Side-chain substitutions in a minibinder for 8-oxo-dGTP diphosphatase

The target is 8-oxo-dGTP diphosphatase from Spirochaetota.

Target sequence: MQRISTAGIARRGSKYLLALRKPGTSIGESWEFPGGKARFGEPPEEALKREFFEEFQIHILVGRMIFHGSFSNRGTDYELQAFDIKILGDGFTLAEHQKIGWFTLDEMIRLSMADSDRSILEFLRNKPVTI

Starting binder sequence: GLRLNINVYKDYVYFWIYDEDEKKQYTVYIPKSEVPKEVIEKAEKGDLELAEKFARELVSGAIKPEGMKRTVAVPTEEELKELKEEEQ

The two are predicted to dock like this:
Amino acid sequence: MQRISTAGIARRGSKYLLALRKPGTSIGESWEFPGGKARFGEPPEEALKREFFEEFQIHILVGRMIFHGSFSNRGTDYELQAFDIKILGDGFTLAEHQKIGWFTLDEMIRLSMADSDRSILEFLRNKPVTI
Amino acid sequence: GLRLNINVYKDYVYFWIYDEDEKKQYTVYIPKSEVPKEVIEKAEKGDLELAEKFARELVSGAIKPEGMKRTVAVPTEEELKELKEEEQ
Repeated sequence: MQRISTAGIARRGSKYLLALRKPGTSIGESWEFPGGKARFGEPPEEALKREFFEEFQIHILVGRMIFHGSFSNRGTDYELQAFDIKILGDGFTLAEHQKIGWFTLDEMIRLSMADSDRSILEFLRNKPVTI
Repeated sequence: GLRLNINVYKDYVYFWIYDEDEKKQYTVYIPKSEVPKEVIEKAEKGDLELAEKFARELVSGAIKPEGMKRTVAVPTEEELKELKEEEQ
């Protein structure tokens, strides 16, 4: 049973937006490219807009999908879809995250991140590597 | 009806397709060379009429591009309930 998970890739120069999840539900703090699961029948781009508004109370423009990959979690197959986004406005109100930050790709190497987010990082650092 | 998003990339075309009548969601990747040029040209100008026709043929199986990768999904009972409550 396949579902779609979305991630937004916002850039400021050489830096990218990440958000730090609130502690208490995992083994530690985890930085992520913000986004969320699309509802069944919801266009992924609309899901990403909705998630950014719910999580940060900001509007975004959703551009091209720059990365997609597959993963499974507890019996559900997900396709992760990462989109370029443009932030509209200038203030974040945090609901589900402790804080946000802007990081270069090199700075991200040292952050705690889930495997799916690391897959996006690897893509951004380089072209997909076939071995 | 059918809801559709199309994204055109260098080497492939991506379709997100939702069949509202059958409650089926499709993700489809097709090599760009296997999508009719006029579908791509019109879609890039914001005209999705040909893309919708093409998408219906993909879903029905009337066409099967050789390099197509397609995934189909159906709702859980909970999701079906949510769909019925959202729109009328």

Every structure and outcome described here is a model's prediction, not an experimental measurement.

The first step changes the binder from N to S at position 5, W to F at 16 and V to E at 74. Against the starting design, this variant wins on predicted affinity. S5 keeps the hydrogen bond to target E45, and E74 keeps the backbone bond to target R3. In strand 2, F16 still covers target G41 through P44 and also reaches target I4. The smaller ring may fit better, although its effect is not isolated. Binder Y9 loses some contact, but all three substitutions pass into the current lead.

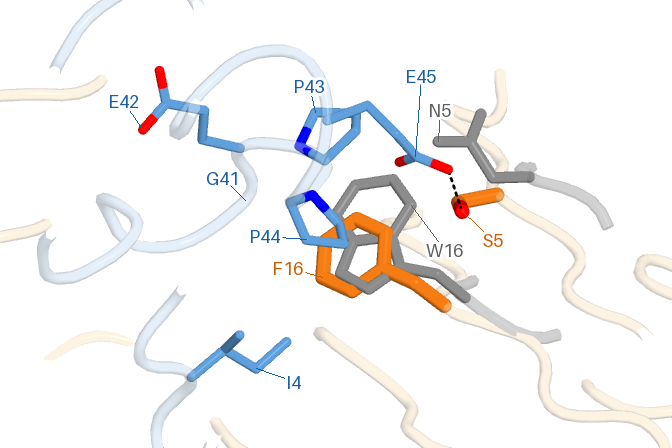
W to F at 16 and N to S at 5, with old side chains gray, new ones orange, and target I4 and G41 through E45 blue. Throughout, dashed lines are the polar contacts of just the one model drawn; only those that persist from model to model count as bonds in the text.

Step 2 substitutes A to L at position 73, E to F at 74 and E to L at 86. Compared with the current lead, this is predicted to reduce affinity sharply. Loop position 74 loses its backbone hydrogen bond to target R3, L73 only grazes the target, and L86 makes no lasting contact. The binder shifts, perhaps because that bond helped align it.

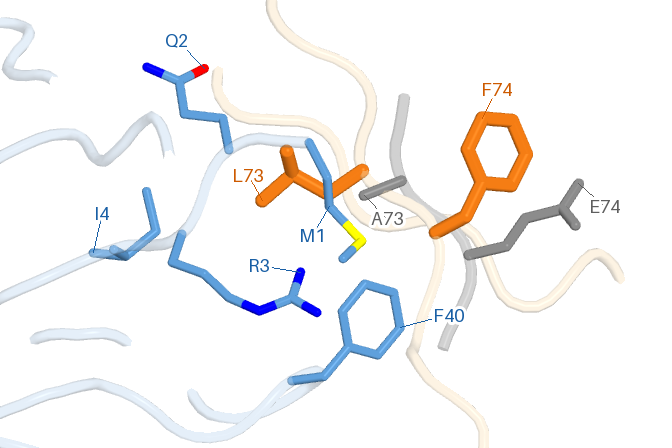
A to L at 73 and E to F at 74, near target M1 through I4 and F40.

Step 3 tries R to K at position 3, T to K at 27 and E to D at 74. I'd call this a heavy loser for predicted binding. In the lead, binder R3 bonds to the target's G41 backbone and forms a salt bridge with target E46, while binder T27 bonds to target Q2. The variant cannot be placed reliably. Lysine may be unable to bridge partners as arginine's broad tip does.

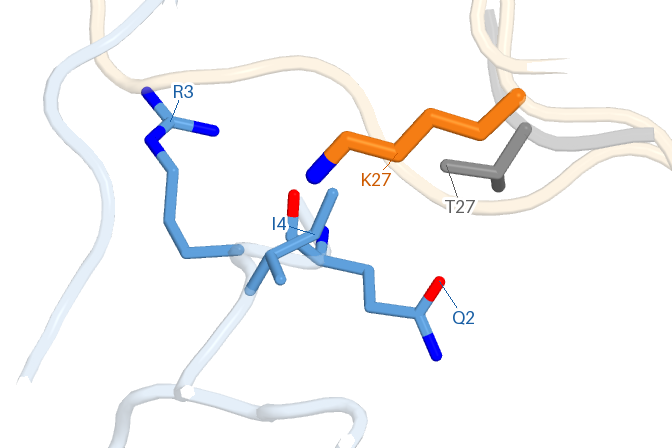
T to K at 27, overlaid on the lead's pose beside target Q2, R3 and I4.

Step 4 makes Y to S at position 14, E to R at 44 and E to D at 79. According to the prediction, this variant binds far worse than the current lead. Y14, in strand 2, rests against target M65 and hydrogen-bonds to target Q81, and serine seems too small to replace it. Binder D79 retains the salt bridge to target R3, but binder E74 loses its backbone bond.

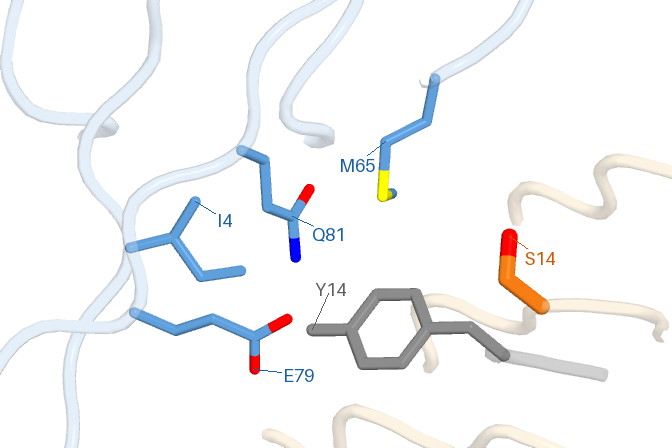
Y to S at 14, among target I4, M65, E79 and Q81.

Step 5 combines Y to W at position 18, A to L at 73 and E to D at 79. Against the current lead, it loses badly on predicted affinity. W18 and D79 keep their predecessors' contacts, and L73 gains packing against target M1 through R3 and F40. The clearest loss is again binder E74's backbone bond, which suggests that added packing cannot make up for it.

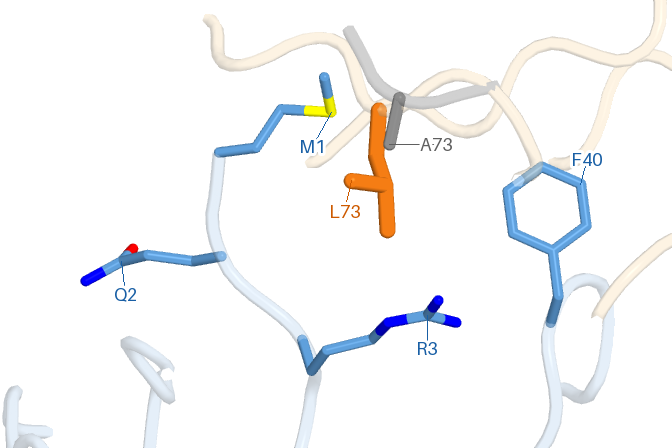
A to L at 73, beside target M1, Q2, R3 and F40.

Step 6 introduces Q to F at position 25, E to R at 44 and E to Q at 86. These are predicted to reduce affinity greatly relative to the lead, and no dependable complex emerges. Binder E44 and E86 had little or no contact, so suspicion falls on Q25 in strand 3. It lay against target F40 and hydrogen-bonded to the target's G41 backbone, a bond a phenyl ring cannot make.

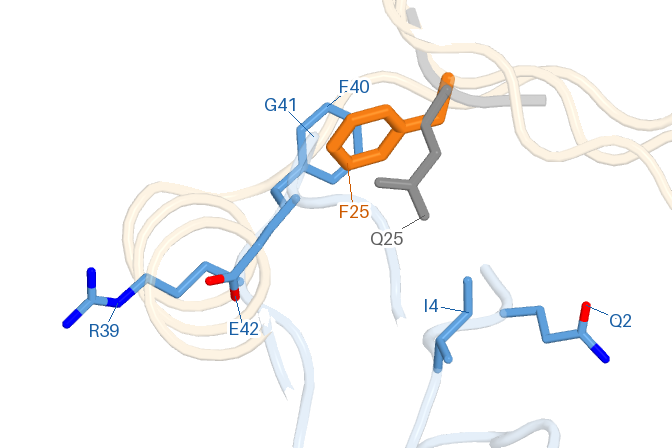
Q to F at 25, overlaid on the lead's pose near target R39 through E42.

Step 7 changes K to A at position 23, Q to V at 25 and T to L at 71. I'd call the set a loser by a wide margin in modelled binding. Its position on the target is uncertain. Binder K23 and T71 made only glancing contacts, so the likelier cause is valine's lack of glutamine's reach and amide.

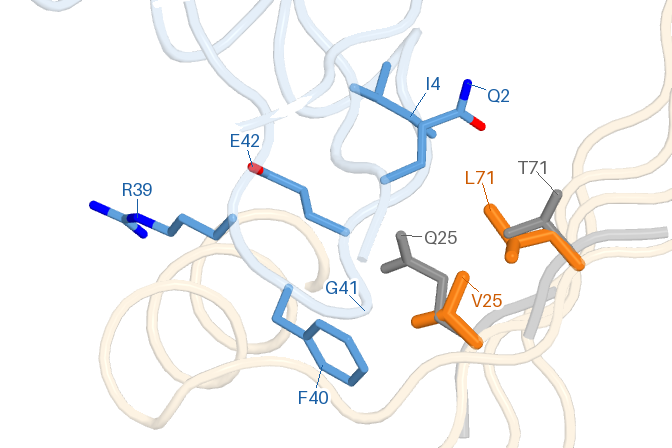
Q to V at 25 and T to L at 71, overlaid on the lead's pose near target Q2, F40 and G41.

Step 8 tests Q to S at position 25, R to E at 56 and K to D at 64. The prediction has it binding far worse than the current lead, with no trustworthy placement. Of these binder residues, only Q25 had steady target contact. Serine can hydrogen-bond but may be too short, although the two charge reversals could also contribute.

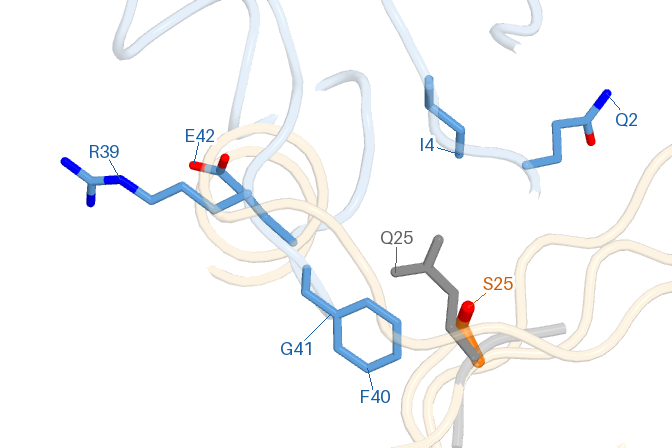
Q to S at 25, overlaid on the lead's pose near target R39 through E42.

Step 9 substitutes Y to F at position 29, E to L at 44 and E to P at 74. The variant loses heavily to the lead on computed affinity, and its binding geometry is unresolved. Phenylalanine lacks the hydroxyl suited to Y29's hydrogen bonds with target H68 and E79. Proline constrains the backbone and has no amide hydrogen, which could disrupt the bond to target R3.

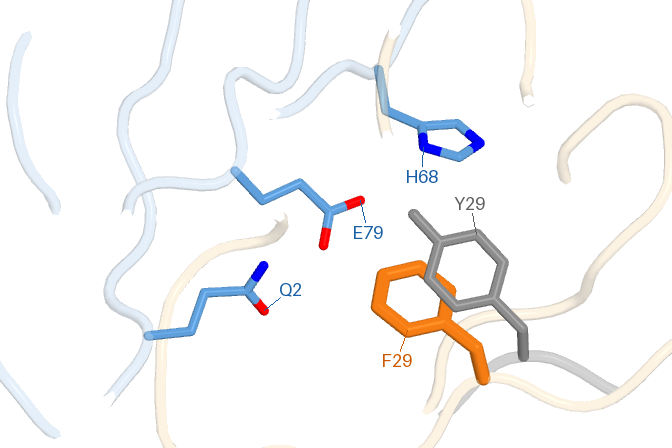
Y to F at 29, overlaid on the lead's pose beside target Q2, H68 and E79.

Step 10 makes V to P at position 8, Y to F at 18 and L to V at 83. Together they are predicted to roughly preserve affinity. F18 lies against target F40 and G41 as tyrosine did, suggesting that the ring matters more here than the hydroxyl. P8 remains peripheral, V83 meets target F40, and binder Y9 gains contact with target F67 and H68. The substitutions are not carried forward.

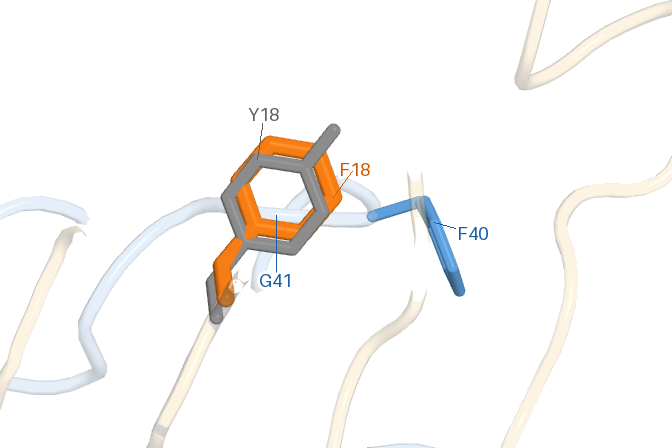
Y to F at 18, beside target F40 and G41.

Step 11 pairs F to Y at position 16 with Q to E at 25. I'd call the pair a severe loser for predicted binding. No convincing arrangement is found. Tyrosine adds a polar group where F16 fits against target I4, P43 and P44, while charged glutamate cannot donate a hydrogen bond to the target's G41 backbone. Either could be responsible.

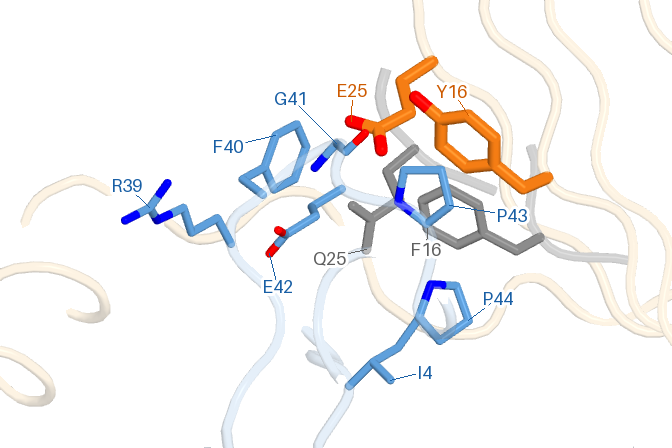
F to Y at 16 and Q to E at 25, overlaid on the lead's pose near target I4 and R39 through P44.

Step 12 pairs T to N at position 27 with A to Q at 73. According to the prediction, this variant binds better than the current lead. Where alanine only brushed the target, Q73 in strand 4 contacts target M1 and Q2 and hydrogen-bonds to the Q2 backbone. Leucine's side chain offered no such bond, which may explain the contrast. N27 trades its hydrogen bond to target Q2 for packing, and binder N7 gains contact with target F83. Both substitutions are kept.

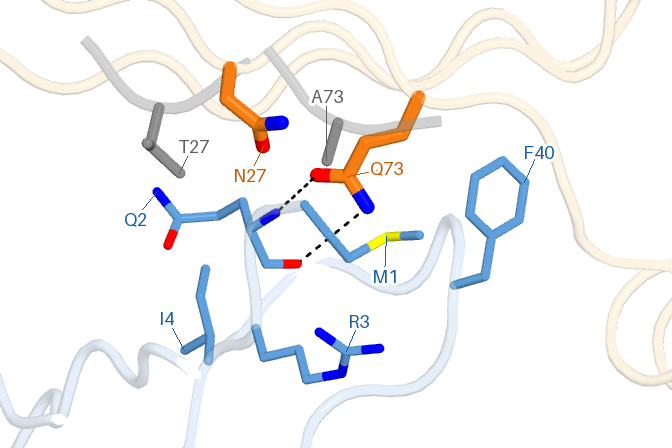
A to Q at 73 and T to N at 27, near target M1 through I4 and F40.

Step 13 tries S to N at position 5, N to V at 7 and K to V at 24. Against the current lead, it loses substantially on modelled affinity. S5 and N7, in strand 1, both hydrogen-bonded to target E45. Their replacements touch the target but make neither bond, plausibly leaving that carboxylate short of partners. N5 did bond to E45 in the starting design, so its behavior appears to depend on context.

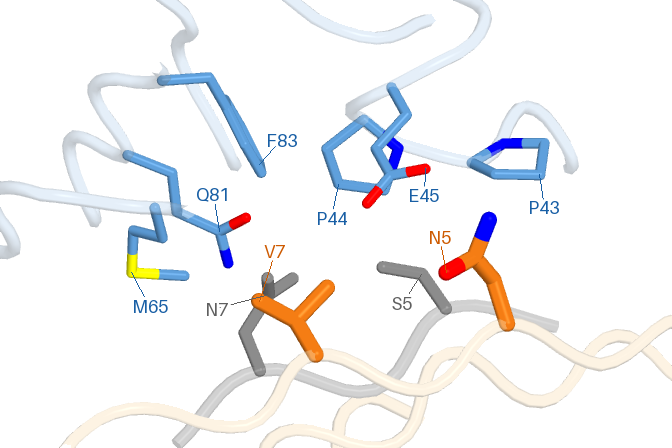
N to V at 7 and S to N at 5, near target P43, E45, M65 and F83.

Step 14 introduces Y to K at position 12, L to A at 50 and L to I at 83. Compared with the current lead, these are predicted to enhance affinity. Their own contacts do not explain why: K12 and A50 have no steady partner on the target, and I83 loosens against target F40. The benefit may be indirect, since binder R3 regains its salt bridge to target E46 and binder N7 bonds to the target's M65 backbone, though other contacts lapse. This variant becomes the lead.

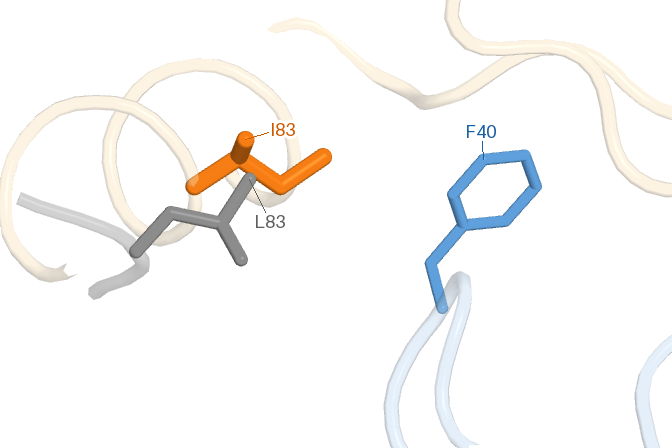
L to I at 83, beside target F40.

Step 15 changes Q to A at position 73, P to D at 75 and E to L at 79. I'd call this a major loser for expected binding, and the complex cannot be modelled with confidence. All three original residues lay against target F40. The substitutions also remove the amide suited to the target's Q2 backbone and the charge that paired with target R3, so several losses may add up.

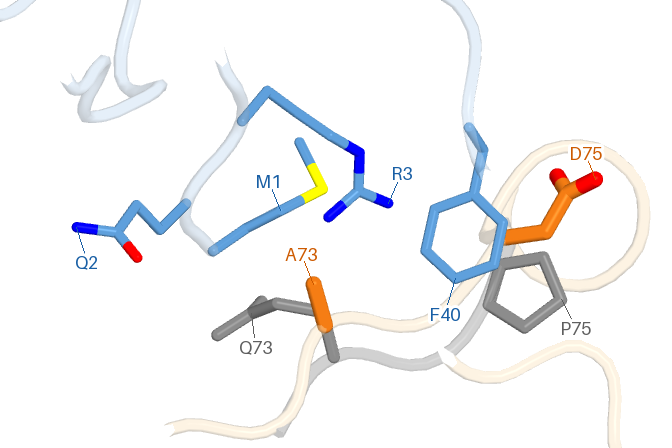
Q to A at 73 and P to D at 75, overlaid on the lead's pose near target M1 through R3 and F40.

Step 16 substitutes Y to F at position 14, F to I at 16 and Y to Q at 29. The variant is predicted to bind far worse than the current lead. F14 loses the hydrogen bond to target Q81, I16 no longer covers target G41 through P43, and Q29 scarcely reaches target H68 and E79. Weaker contact across this face of the binder's sheet probably accounts for the decline.

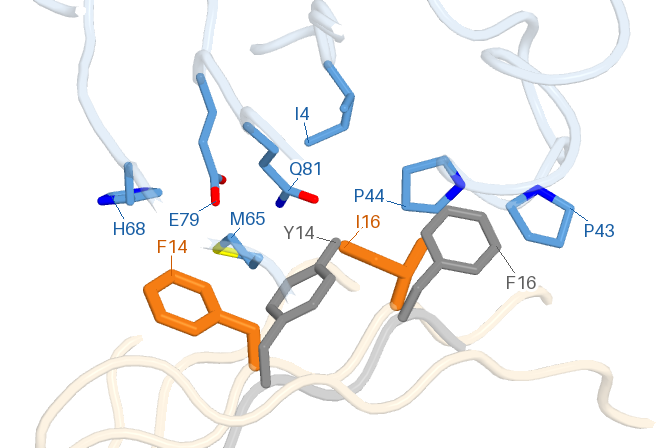
F to I at 16 and Y to F at 14, among target I4, P43, P44, M65, H68 and Q81.

The best design is the lead from step 14, which carries the substitutions of steps 1, 12 and 14 and is predicted to bind far better than the starting design.

Final binder sequence: GLRLSINVYKDKVYFFIYDEDEKKQYNVYIPKSEVPKEVIEKAEKGDLEAAEKFARELVSGAIKPEGMKRTVQEPTEEELKEIKEEEQ

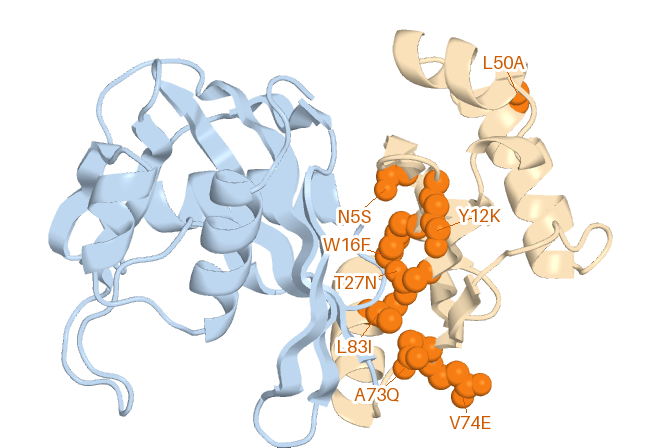
The final complex, with the target pale blue, the binder pale orange and side chains that differ from the start as orange spheres.

The predictions favor a binder whose sheet combines aromatic packing with well-placed hydrogen bonds, although each preference is inferred from substitutions made in groups. Phenylalanine suits position 16, over target I4 and the G41 to P44 stretch. Tyrosine suits positions 14 and 29, where it bonds to target Q81 and E79, whereas either tyrosine or phenylalanine serves at 18. Binder N7 and Y9 extend the interface along target M65 through H68.

Around the target's F40 and first strand, the predictions favor glutamine at binder positions 25 and 73 for bonds to the target backbone, proline at 75 for packing, and an undisturbed backbone bond at 74. Charges are complementary, with binder R3 facing target E46 and binder E79 facing target R3. The changes to avoid are replacing Q25, shortening or neutralizing those charged side chains, removing the rings at 14, 16 and 29, stripping polar groups from 7, 14 and 29, and placing leucine at 73 or phenylalanine or proline at 74.